Researcher: The target is a cation transporter from Oceanospirillales: MNRLEISALEAMTHIDKVTVHSLERMIYQVTLQLDGTTVMLTDAQGKPARFNHTDQIRELLHNARIEKAVMLLPTTFDEMIGRPALTEKTNCEILLGWK

The starting antibody Fv is: VH: QVQLVQSGAEVKKPGSSVKVSCKASGGSFNYLLISWVRQAPGQGLEYLGWIDTRDGTTKYNEKFKGRVTITADKSTSTAYMELSSLRSEDTAVYYCARSLLLRETGYLLGFYWGQGTMVTVSS VL: DVVMTQSPLSLPVTLGQPASISCRSSQSLLHSNGDNLLYWFQQRPGQSPRRLIYKGSNRDSGVPDRFSGSGSGTDFTLKISRVEAEDVGVYYCMQFLNYTFTFGQGTKLEIK

Predicted starting complex, target first:
């Protein structure tokens, strides 16, 4: 996967898609789609950047026009009432409305 | 939104040099690939070279070996292209353009041009 | 060096009719990731160029859907489904293989 350091975001004017990946409670990573290319946002060391609140991500992207923003959340089947305990994780996509 | 504004038209004599500026405004100058392209009257586009403002890395068209120098000044958010030993054939509009280069794959993200700078070389 | 060859170099077209511009590369522009490193630019009279198509077939923001790019590897085509008066200008293909730009010669589109 292509990587983009957070500091390069200041040069961005247009983003096709922002995907906020919820890994755990209050742990987020971000991918961007730019000119049909998906990039992972990284720190200065090239590791995936971690955020603990979506407002941090919104502020980083305030200078760019965003066509679509979504959050991907893991869900589990065992959260359903009255069902056998199953740990099937599925991704749930939520529109963030950051236009 | 980063925009590129170039320096004004110049008239030069053969054998002299010209230095064209390209100022990035309305955003960050970091992580830009600033490319230089010229167009002689009635002719097509010809690449001169680029600079990556992240670390100052340059690449030049070998046709211009030794005559072209591209630099950048982060403190003023300005890139420069200098062409030396001018000839009448160097009469052209000189453009700067910006992209973001993903070095590992060679992908260019975005491609936006300055307004151009006319350089006339005449005796 | 990668040589880019456009045809035709001059393209007179009747308003409302389609136009087709060919670009051929001396080397494959297909990246190992499946993307073509081929771009199309439009230059209207007296203006700076602007990007129309990136990666061979994708329209840039604000480009009308009457413009389309196609092709892969060494052979690429820019099509305009119905030419309008504002489409007059010169069209260039460009490659960015190995961190170096090469432009085609340009195709001048004119209204008959």
């Amino acid at each position: 996967m292509n990587r983009l350091e957070i500091s390069a975001l200041e040069a961005m004017t247009h983003i096709d898609k922002v995907t906020v990946h919820s890994l755990e409670r209050m742990i987020y990573q971000v991918t961007l789609q730019l000119d049909g290319t998906t990039v992972m946002l990284t720190d200065a060391q090239g590791k995936p950047a971690r955020f603990n609140h979506t407002d941090q991500i919104r502020e980083l992207l305030h200078n760019a026009r965003i066509e679509k923003a979504v959050m991907l959340l893991p869900t589990t089947f065992d959260e359903m009432i009255g069902r056998p305990a199953l740990t099937e994780k599925t991704n749930c996509e939520i529109l963030l409305g950051w236009k | 939104q980063v925009q590129l504004v170039q320096s004004g038209a110049e008239v030069k004599k053969p054998g002299s040099s010209v230095k064209v500026s390209c100022k990035a405004s309305g955003g960050s100058f970091n992580y830009l690939l600033i490319s230089w392209v010229r167009q002689a009257p009635g002719q097509g586009l010809e690449y001169l070279g680029w600079i990556d403002t992240r670390d100052g890395t340059t690449k030049y068209n070998e046709k211009f070996k030794g005559r072209v120098t591209i630099t950048a000044d982060k403190s003023t958010s300005t890139a420069y292209m200098e062409l030396s030993s001018l000839r009448s054939e160097d009469t052209a509009v000189y453009y700067c353009a910006r992209s973001l280069l993903l070095r590992e794959t060679g992908y260019l993200l975005g491609f936006y041009w300055g307004q151009g700078t006319m350089v006339t070389v005449s005796s | 060096d990668v040589v880019m060859t456009q045809s035709p170099l001059s393209l007179p077209v009747t308003l409302g009719q389609p136009a087709s511009i060919s670009c051929r590369s001396s080397q494959s522009l297909l990246h190992s990731n499946g993307d073509n490193l081929l771009y199309w630019f439009q230059q209207r009279p007296g203006q700076s160029p602007r990007r129309l198509i990136y990666k061979g077939s994708n329209r840039d923001s604000g480009v009308p859907d009457r413009f389309s790019g196609s092709g892969s590897g060494t052979d690429f085509t820019l099509k305009i489904s119905r030419v309008e008066a504002e489409d007059v200008g010169v069209y260039y293909c460009m490659q960015f293989l190995n961190y170096t730009f090469t432009f085609g010669q340009g195709t001048k589109l004119e209204i008959k």

Modeller: All structures and binding outcomes here are computed predictions, not laboratory measurements.

Researcher: Numbering each chain sequentially, the first design is heavy-chain L100I+L102N + light-chain S61E. The leucines rest against target Met12 and Asn2 respectively, and the serine grazes target Arg65. What happens?

Modeller: Predicted binding is far weaker, with no reliable placement of the antibody. Disturbed leucine packing may contribute, but the mutations cannot be judged separately.

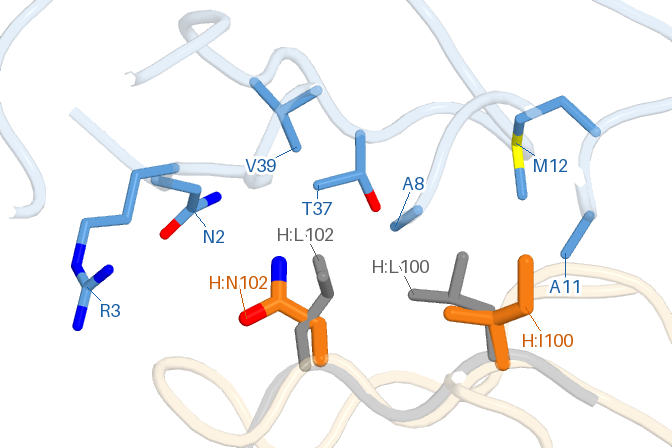
Heavy-chain L100I+L102N near target Asn2 and Met12, with old side chains gray, new ones orange and target residues blue. Here and below, any dashes link polar atoms that lie close in one sampled model; some don't hold up in repeat predictions, and the text doesn't count them.

Researcher: Back at the start, what about heavy-chain T105D+L108R + light-chain K55N? The threonine hydrogen-bonds to target Asn2, the leucine brushes target Asp35, and the lysine hydrogen-bonds to target Thr37 and the Asp35 backbone.

Modeller: This design is predicted to bind much worse. Its contacts are uncertain, though losing the lysine's reach and charge beside an acidic loop could be costly.

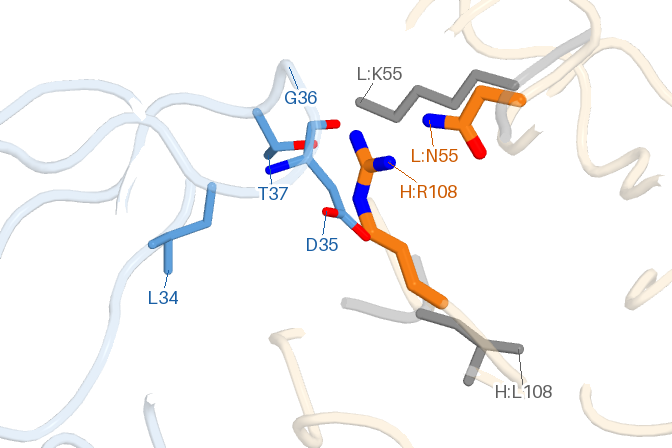
Light-chain K55N + heavy-chain L108R, overlaid on the baseline pose by target Asp35 and Thr37.

Researcher: And heavy-chain S28Y+Y31S+L102M? On the target, the serine meets Glu10, the leucine meets Asn2, and the tyrosine covers Glu5, Ser7 and Ala8, hydrogen-bonding to Glu5.

Modeller: The predicted effect is negative. Heavy-chain Tyr28 reaches target Ser7 and Ala8, and the methionine keeps the leucine's contact, but heavy-chain Ser31 holds nothing steadily. The relocated ring apparently cannot replace the original.

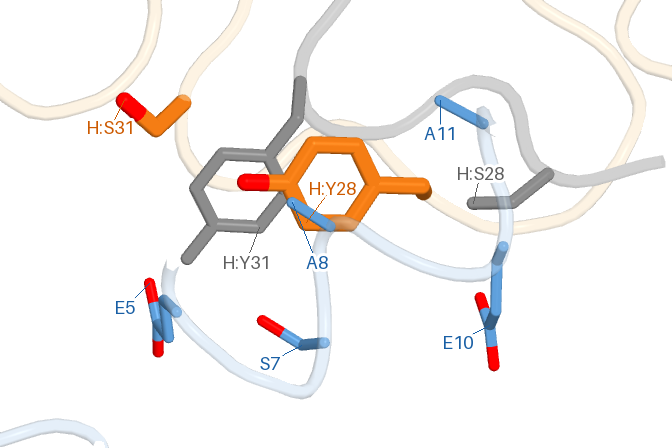
Heavy-chain S28Y+Y31S beside target Glu5, Ser7, Ala8 and Glu10.

Researcher: Heavy-chain R98Q+L100N+L102W changes CDR-H3, where the arginine skims target Ala11 and the leucines contact target Met12 and Asn2. How does it fare?

Modeller: It is predicted to weaken binding greatly, leaving no dependable structure. A small polar asparagine may be a poor partner for the target's methionine.

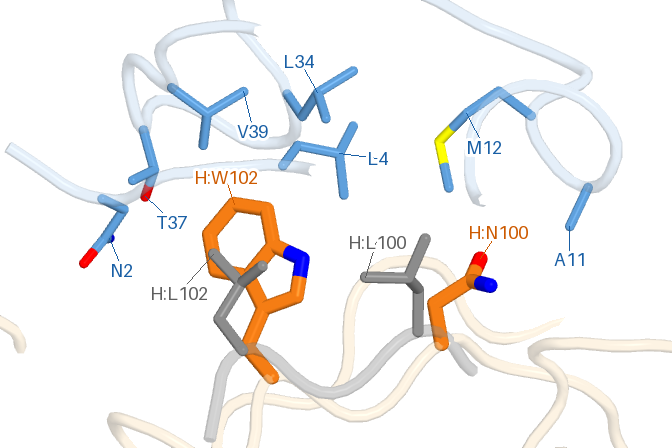
Heavy-chain L100N+L102W near target Asn2, Met12 and Val39.

Researcher: Next is heavy-chain L32M+L102Y+G110I. The leucines graze target Ala11 and lean on target Asn2 respectively, while the glycine's backbone hydrogen-bonds to target Asp35.

Modeller: Predicted binding is much weaker, so the start remains the baseline. The arrangement is unresolved; a branched isoleucine might distort the loop, or the tyrosine might crowd its site.

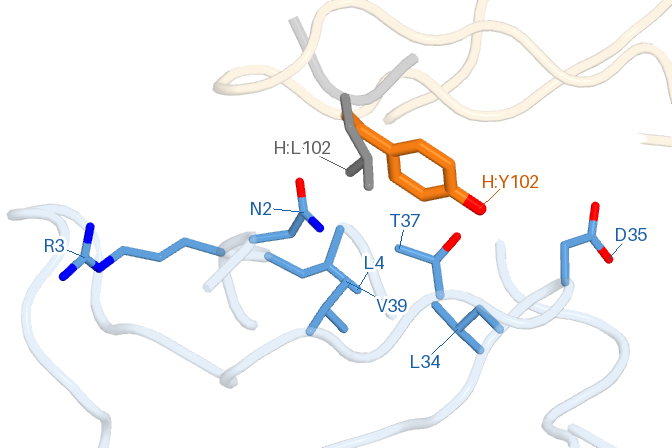
Heavy-chain L102Y, overlaid on the baseline pose near target Asn2, Leu4 and Val39.

Researcher: What about heavy-chain L109Y+Y112L? The leucine lies against target Leu34, and the tyrosine only skims target Thr13.

Modeller: This design is predicted to bind more tightly and becomes the baseline. Heavy-chain Tyr109 spans target Met12, Leu34 and Asp35 and hydrogen-bonds to the His14 backbone, while heavy-chain Leu112 has no lasting contact. Reaching that backbone with a polar tip plausibly helps, although neighbouring CDR-H3 contacts also rearrange.

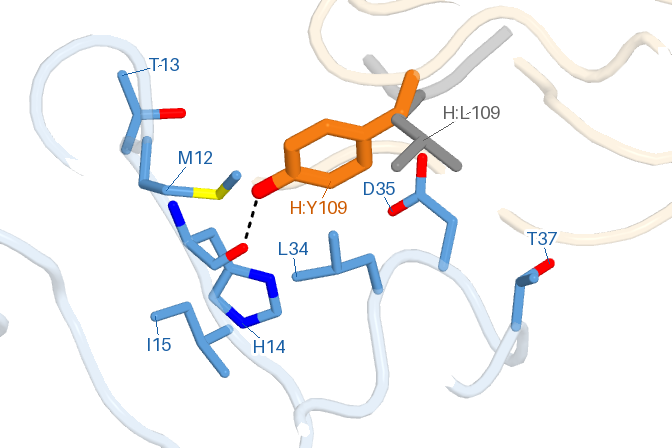
Heavy-chain L109Y among target Met12, His14, Leu34 and Asp35.

Researcher: Now take heavy-chain E104K + light-chain D35L+Y54L. The glutamate contacts target Asn2, the aspartate brushes target Thr37, and the tyrosine rests on target Asp35.

Modeller: The predicted effect is strongly negative, with no trustworthy contacts to inspect. One possibility is repulsion between the new lysine and target Arg3.

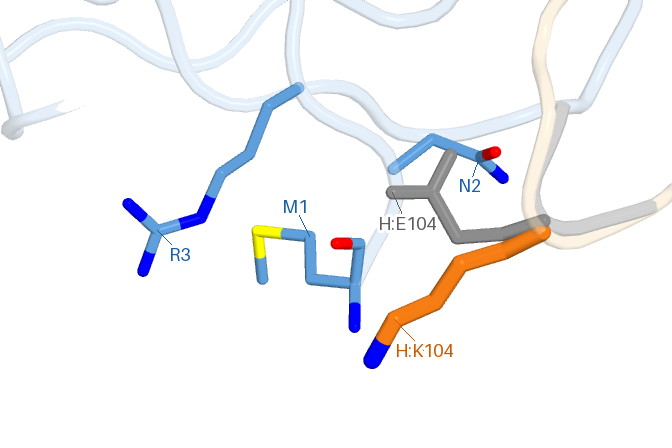
Heavy-chain E104K beside target Met1, Asn2 and Arg3.

Researcher: How about heavy-chain S99G+L100Y+Y109L? The serine has no steady partner, the leucine touches target Met12, and the tyrosine bridges target Met12, His14, Leu34 and Asp35.

Modeller: It is predicted to bind more weakly. In a shifted pose, heavy-chain Tyr100 covers target Leu4, Ala8 and Met12, but heavy-chain Leu109 retains only target Leu34. Losing the backbone hydrogen bond may outweigh the added packing, and glycine may loosen the loop.

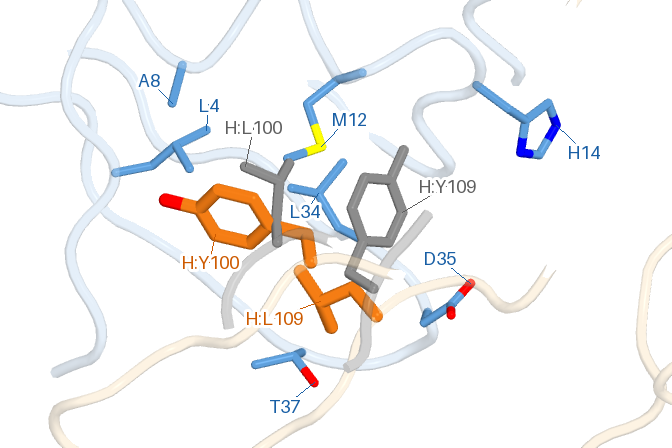
Heavy-chain L100Y+Y109L near target Leu4, Met12, His14 and Leu34.

Researcher: And heavy-chain N30E + light-chain S61W? The asparagine grazes target Ser7, and in this baseline the serine hydrogen-bonds to target Arg65.

Modeller: Predicted binding is essentially unchanged, so neither mutation is kept. The glutamate finds no stable partner, while the tryptophan lies against target His14 and Glu67, hydrogen-bonding to the histidine. Gains and losses may cancel.

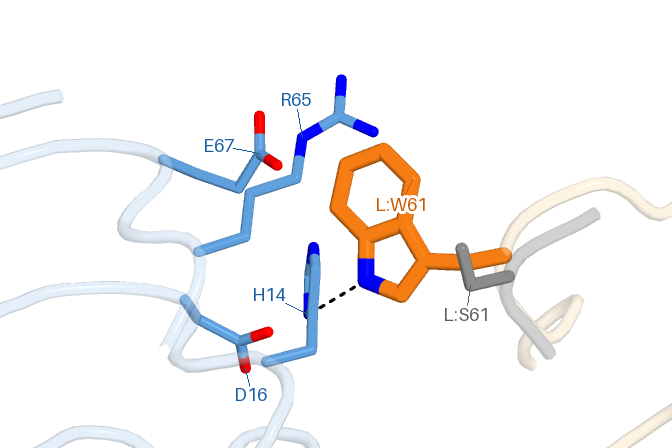
Light-chain S61W near target His14, Arg65 and Glu67.

Researcher: What of heavy-chain Y31M+E104N + light-chain Y54A? The old residues sit against target Ala8, Asn2 and Asp35 respectively.

Modeller: This design is predicted to bind worse. The methionine lies along target Glu5, Ser7 and Ala8, but the asparagine hardly reaches target Asn2 and the alanine loses contact. The shortened side chains probably give up useful packing.

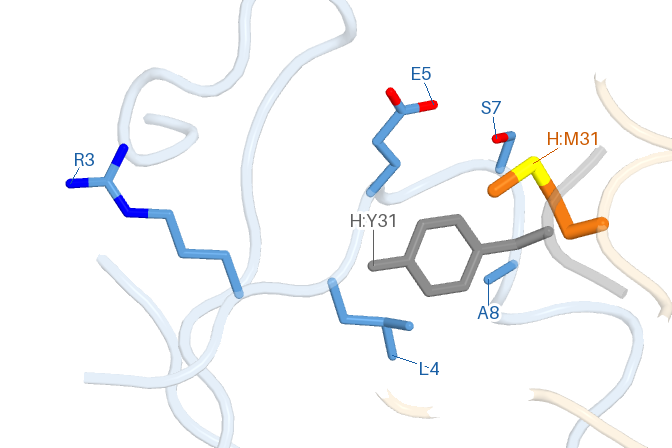
Heavy-chain Y31M beside target Glu5, Ser7 and Ala8.

Researcher: Next is heavy-chain L100Y+Y109L+G110Q. The leucine meets target Met12, the tyrosine bridges target Met12, His14, Leu34 and Asp35, and the glycine just brushes that aspartate.

Modeller: Predicted binding is stronger, making this the baseline. The pose shifts, with heavy-chain Tyr100 against target Leu4, Ala8 and Met12, and heavy-chain Leu109 against target Leu34 and Asp35. Heavy-chain Gln110 touches target Met12 and hydrogen-bonds to target Thr13, Asp35 and the Thr13 and His14 backbones. The same mutations at 100 and 109 fare worse alongside heavy-chain S99G, which suggests the glutamine's network matters, though keeping the serine may too.

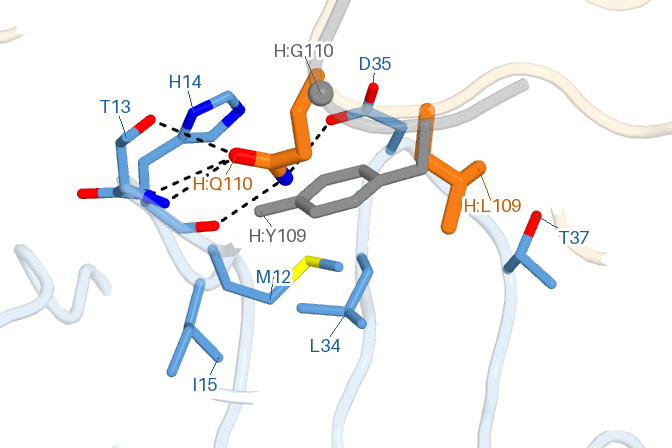
Heavy-chain Y109L+G110Q among target Thr13, His14, Leu34 and Asp35.

Researcher: Then heavy-chain L102W+L109Q + light-chain K55L? On the target, the first leucine contacts Asn2, the second Leu34 and Asp35, and the lysine hydrogen-bonds to Thr37 and the Gly36 backbone.

Modeller: It is predicted to bind far more weakly, without a settled placement. Leucine cannot supply the lysine's hydrogen bonds, and glutamine may suit target Leu34 poorly, but the bulky tryptophan could also be responsible.

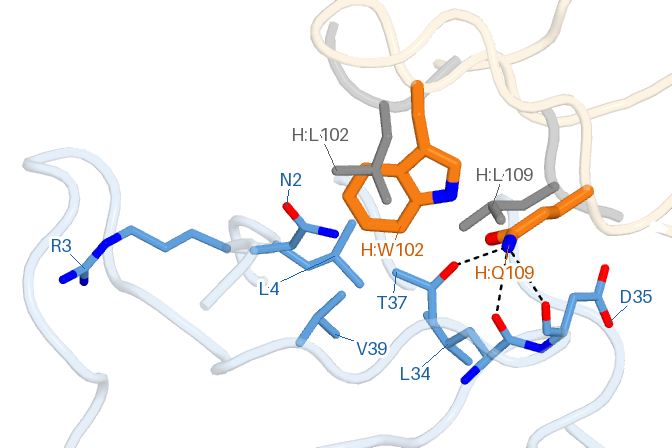
Heavy-chain L102W+L109Q near target Asn2, Leu34 and Asp35.

Researcher: What about heavy-chain T105S+Y107Q + light-chain Y54I? The threonine skims target Asn2 and the heavy-chain tyrosine rests on target Thr37. The light-chain tyrosine covers target Asp35 and Gly36, hydrogen-bonding to the latter's backbone.

Modeller: The predicted effect is positive, and these mutations join the baseline. The serine and glutamine only graze the old partners, and the isoleucine stays against target Asp35. Those contacts do not explain the gain. It may be indirect, since heavy-chain Glu104 gains a salt bridge to target Arg3, heavy-chain Ser28 hydrogen-bonds to target Glu10, and heavy-chain Leu102 reaches target Val39.

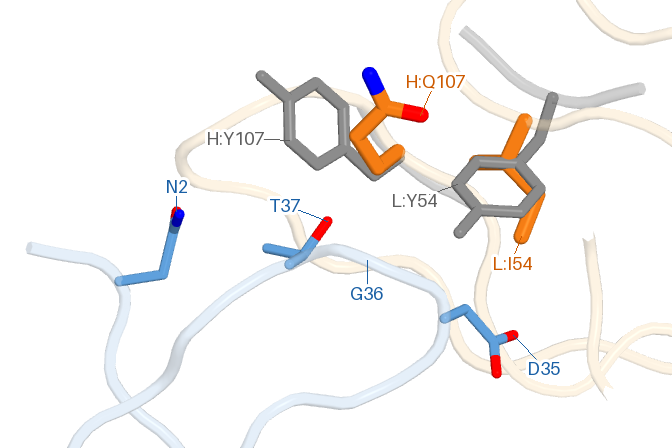
Light-chain Y54I + heavy-chain Y107Q beside target Asp35, Gly36 and Thr37.

Researcher: And heavy-chain L102F+Q110V? The leucine touches target Asn2 and Val39. The glutamine lies against target Met12 and hydrogen-bonds to target Thr13, His14 and Asp35.

Modeller: This pair is predicted to weaken binding sharply. The phenylalanine keeps the leucine's partners and adds target Arg3, but the valine scarcely reaches target Met12 and Asp35. Losing the amide's hydrogen bonds seems the likelier cause, though neither mutation is isolated.

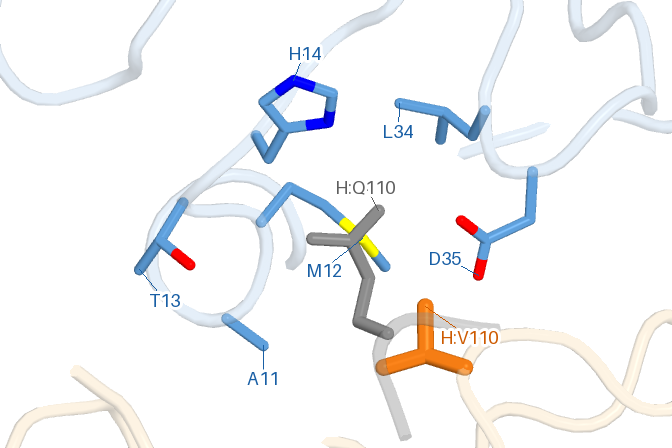
Heavy-chain Q110V near target Met12, Thr13, His14 and Asp35.

Researcher: How does heavy-chain R98V+Y100D+E104W fare? On the target, the arginine hydrogen-bonds to the Ala11 backbone, the tyrosine covers Leu4, Ala8 and Met12, and the glutamate pairs with Arg3.

Modeller: Predicted binding is far weaker, and no reliable complex emerges. Removing those polar links while placing a charge against a nonpolar patch probably costs too much.

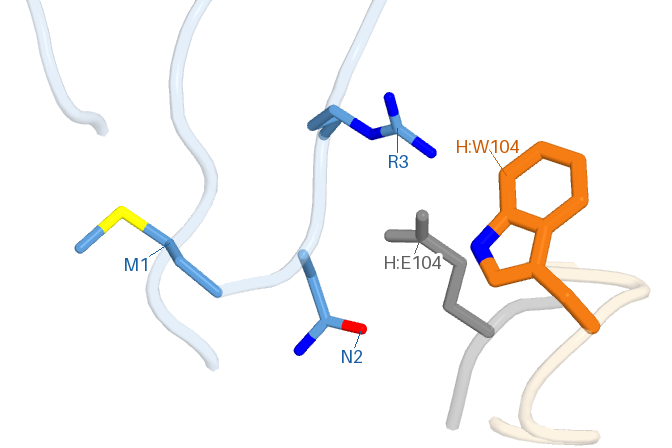
Heavy-chain E104W, overlaid on the baseline pose by target Met1, Asn2 and Arg3.

Researcher: Which design is best overall?

Modeller: The one carrying heavy-chain L100Y+T105S+Y107Q+G110Q+Y112L + light-chain Y54I. It has a confidently modelled interface and is predicted to bind far better than the start.

Its sequence is: VH: QVQLVQSGAEVKKPGSSVKVSCKASGGSFNYLLISWVRQAPGQGLEYLGWIDTRDGTTKYNEKFKGRVTITADKSTSTAYMELSSLRSEDTAVYYCARSYLLRESGQLLQFLWGQGTMVTVSS VL: DVVMTQSPLSLPVTLGQPASISCRSSQSLLHSNGDNLLYWFQQRPGQSPRRLIIKGSNRDSGVPDRFSGSGSGTDFTLKISRVEAEDVGVYYCMQFLNYTFTFGQGTKLEIK

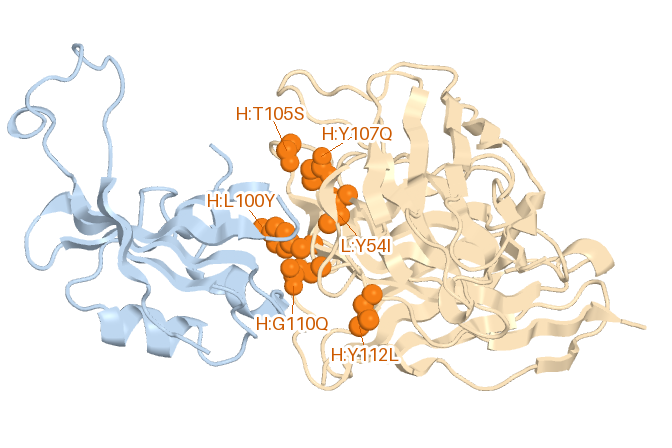
The final complex, with the target pale blue, the binder pale orange and side chains that differ from the start as orange spheres.

Researcher: So what does this target want from a binder?

Modeller: The predictions favor a CDR-H3 that combines nonpolar packing with hydrogen bonds to exposed loops. Heavy-chain Gln110 offers an amide linking target Thr13, His14 and Asp35. Alongside it, heavy-chain Tyr100 covers target Leu4, Ala8 and Met12, heavy-chain Leu109 meets target Leu34, and heavy-chain Leu102 meets target Asn2 and Val39.

Around that core, they favor complementary charges, with heavy-chain Glu104 at target Arg3 and light-chain Arg51 at target Asp35. Long hydrogen-bond donors also fit: heavy-chain Arg98 at target Ala11, and light-chain Lys55 at target Gly36 and Thr37. Heavy-chain Tyr31 lays a ring against the target's helix.

They disfavor designs with small polar residues at heavy-chain 100, aromatics at heavy-chain 102, valine or isoleucine at heavy-chain 110, or replacements for heavy-chain Glu104 or light-chain Lys55. Because the mutations all come in combinations, each of these preferences is an inference.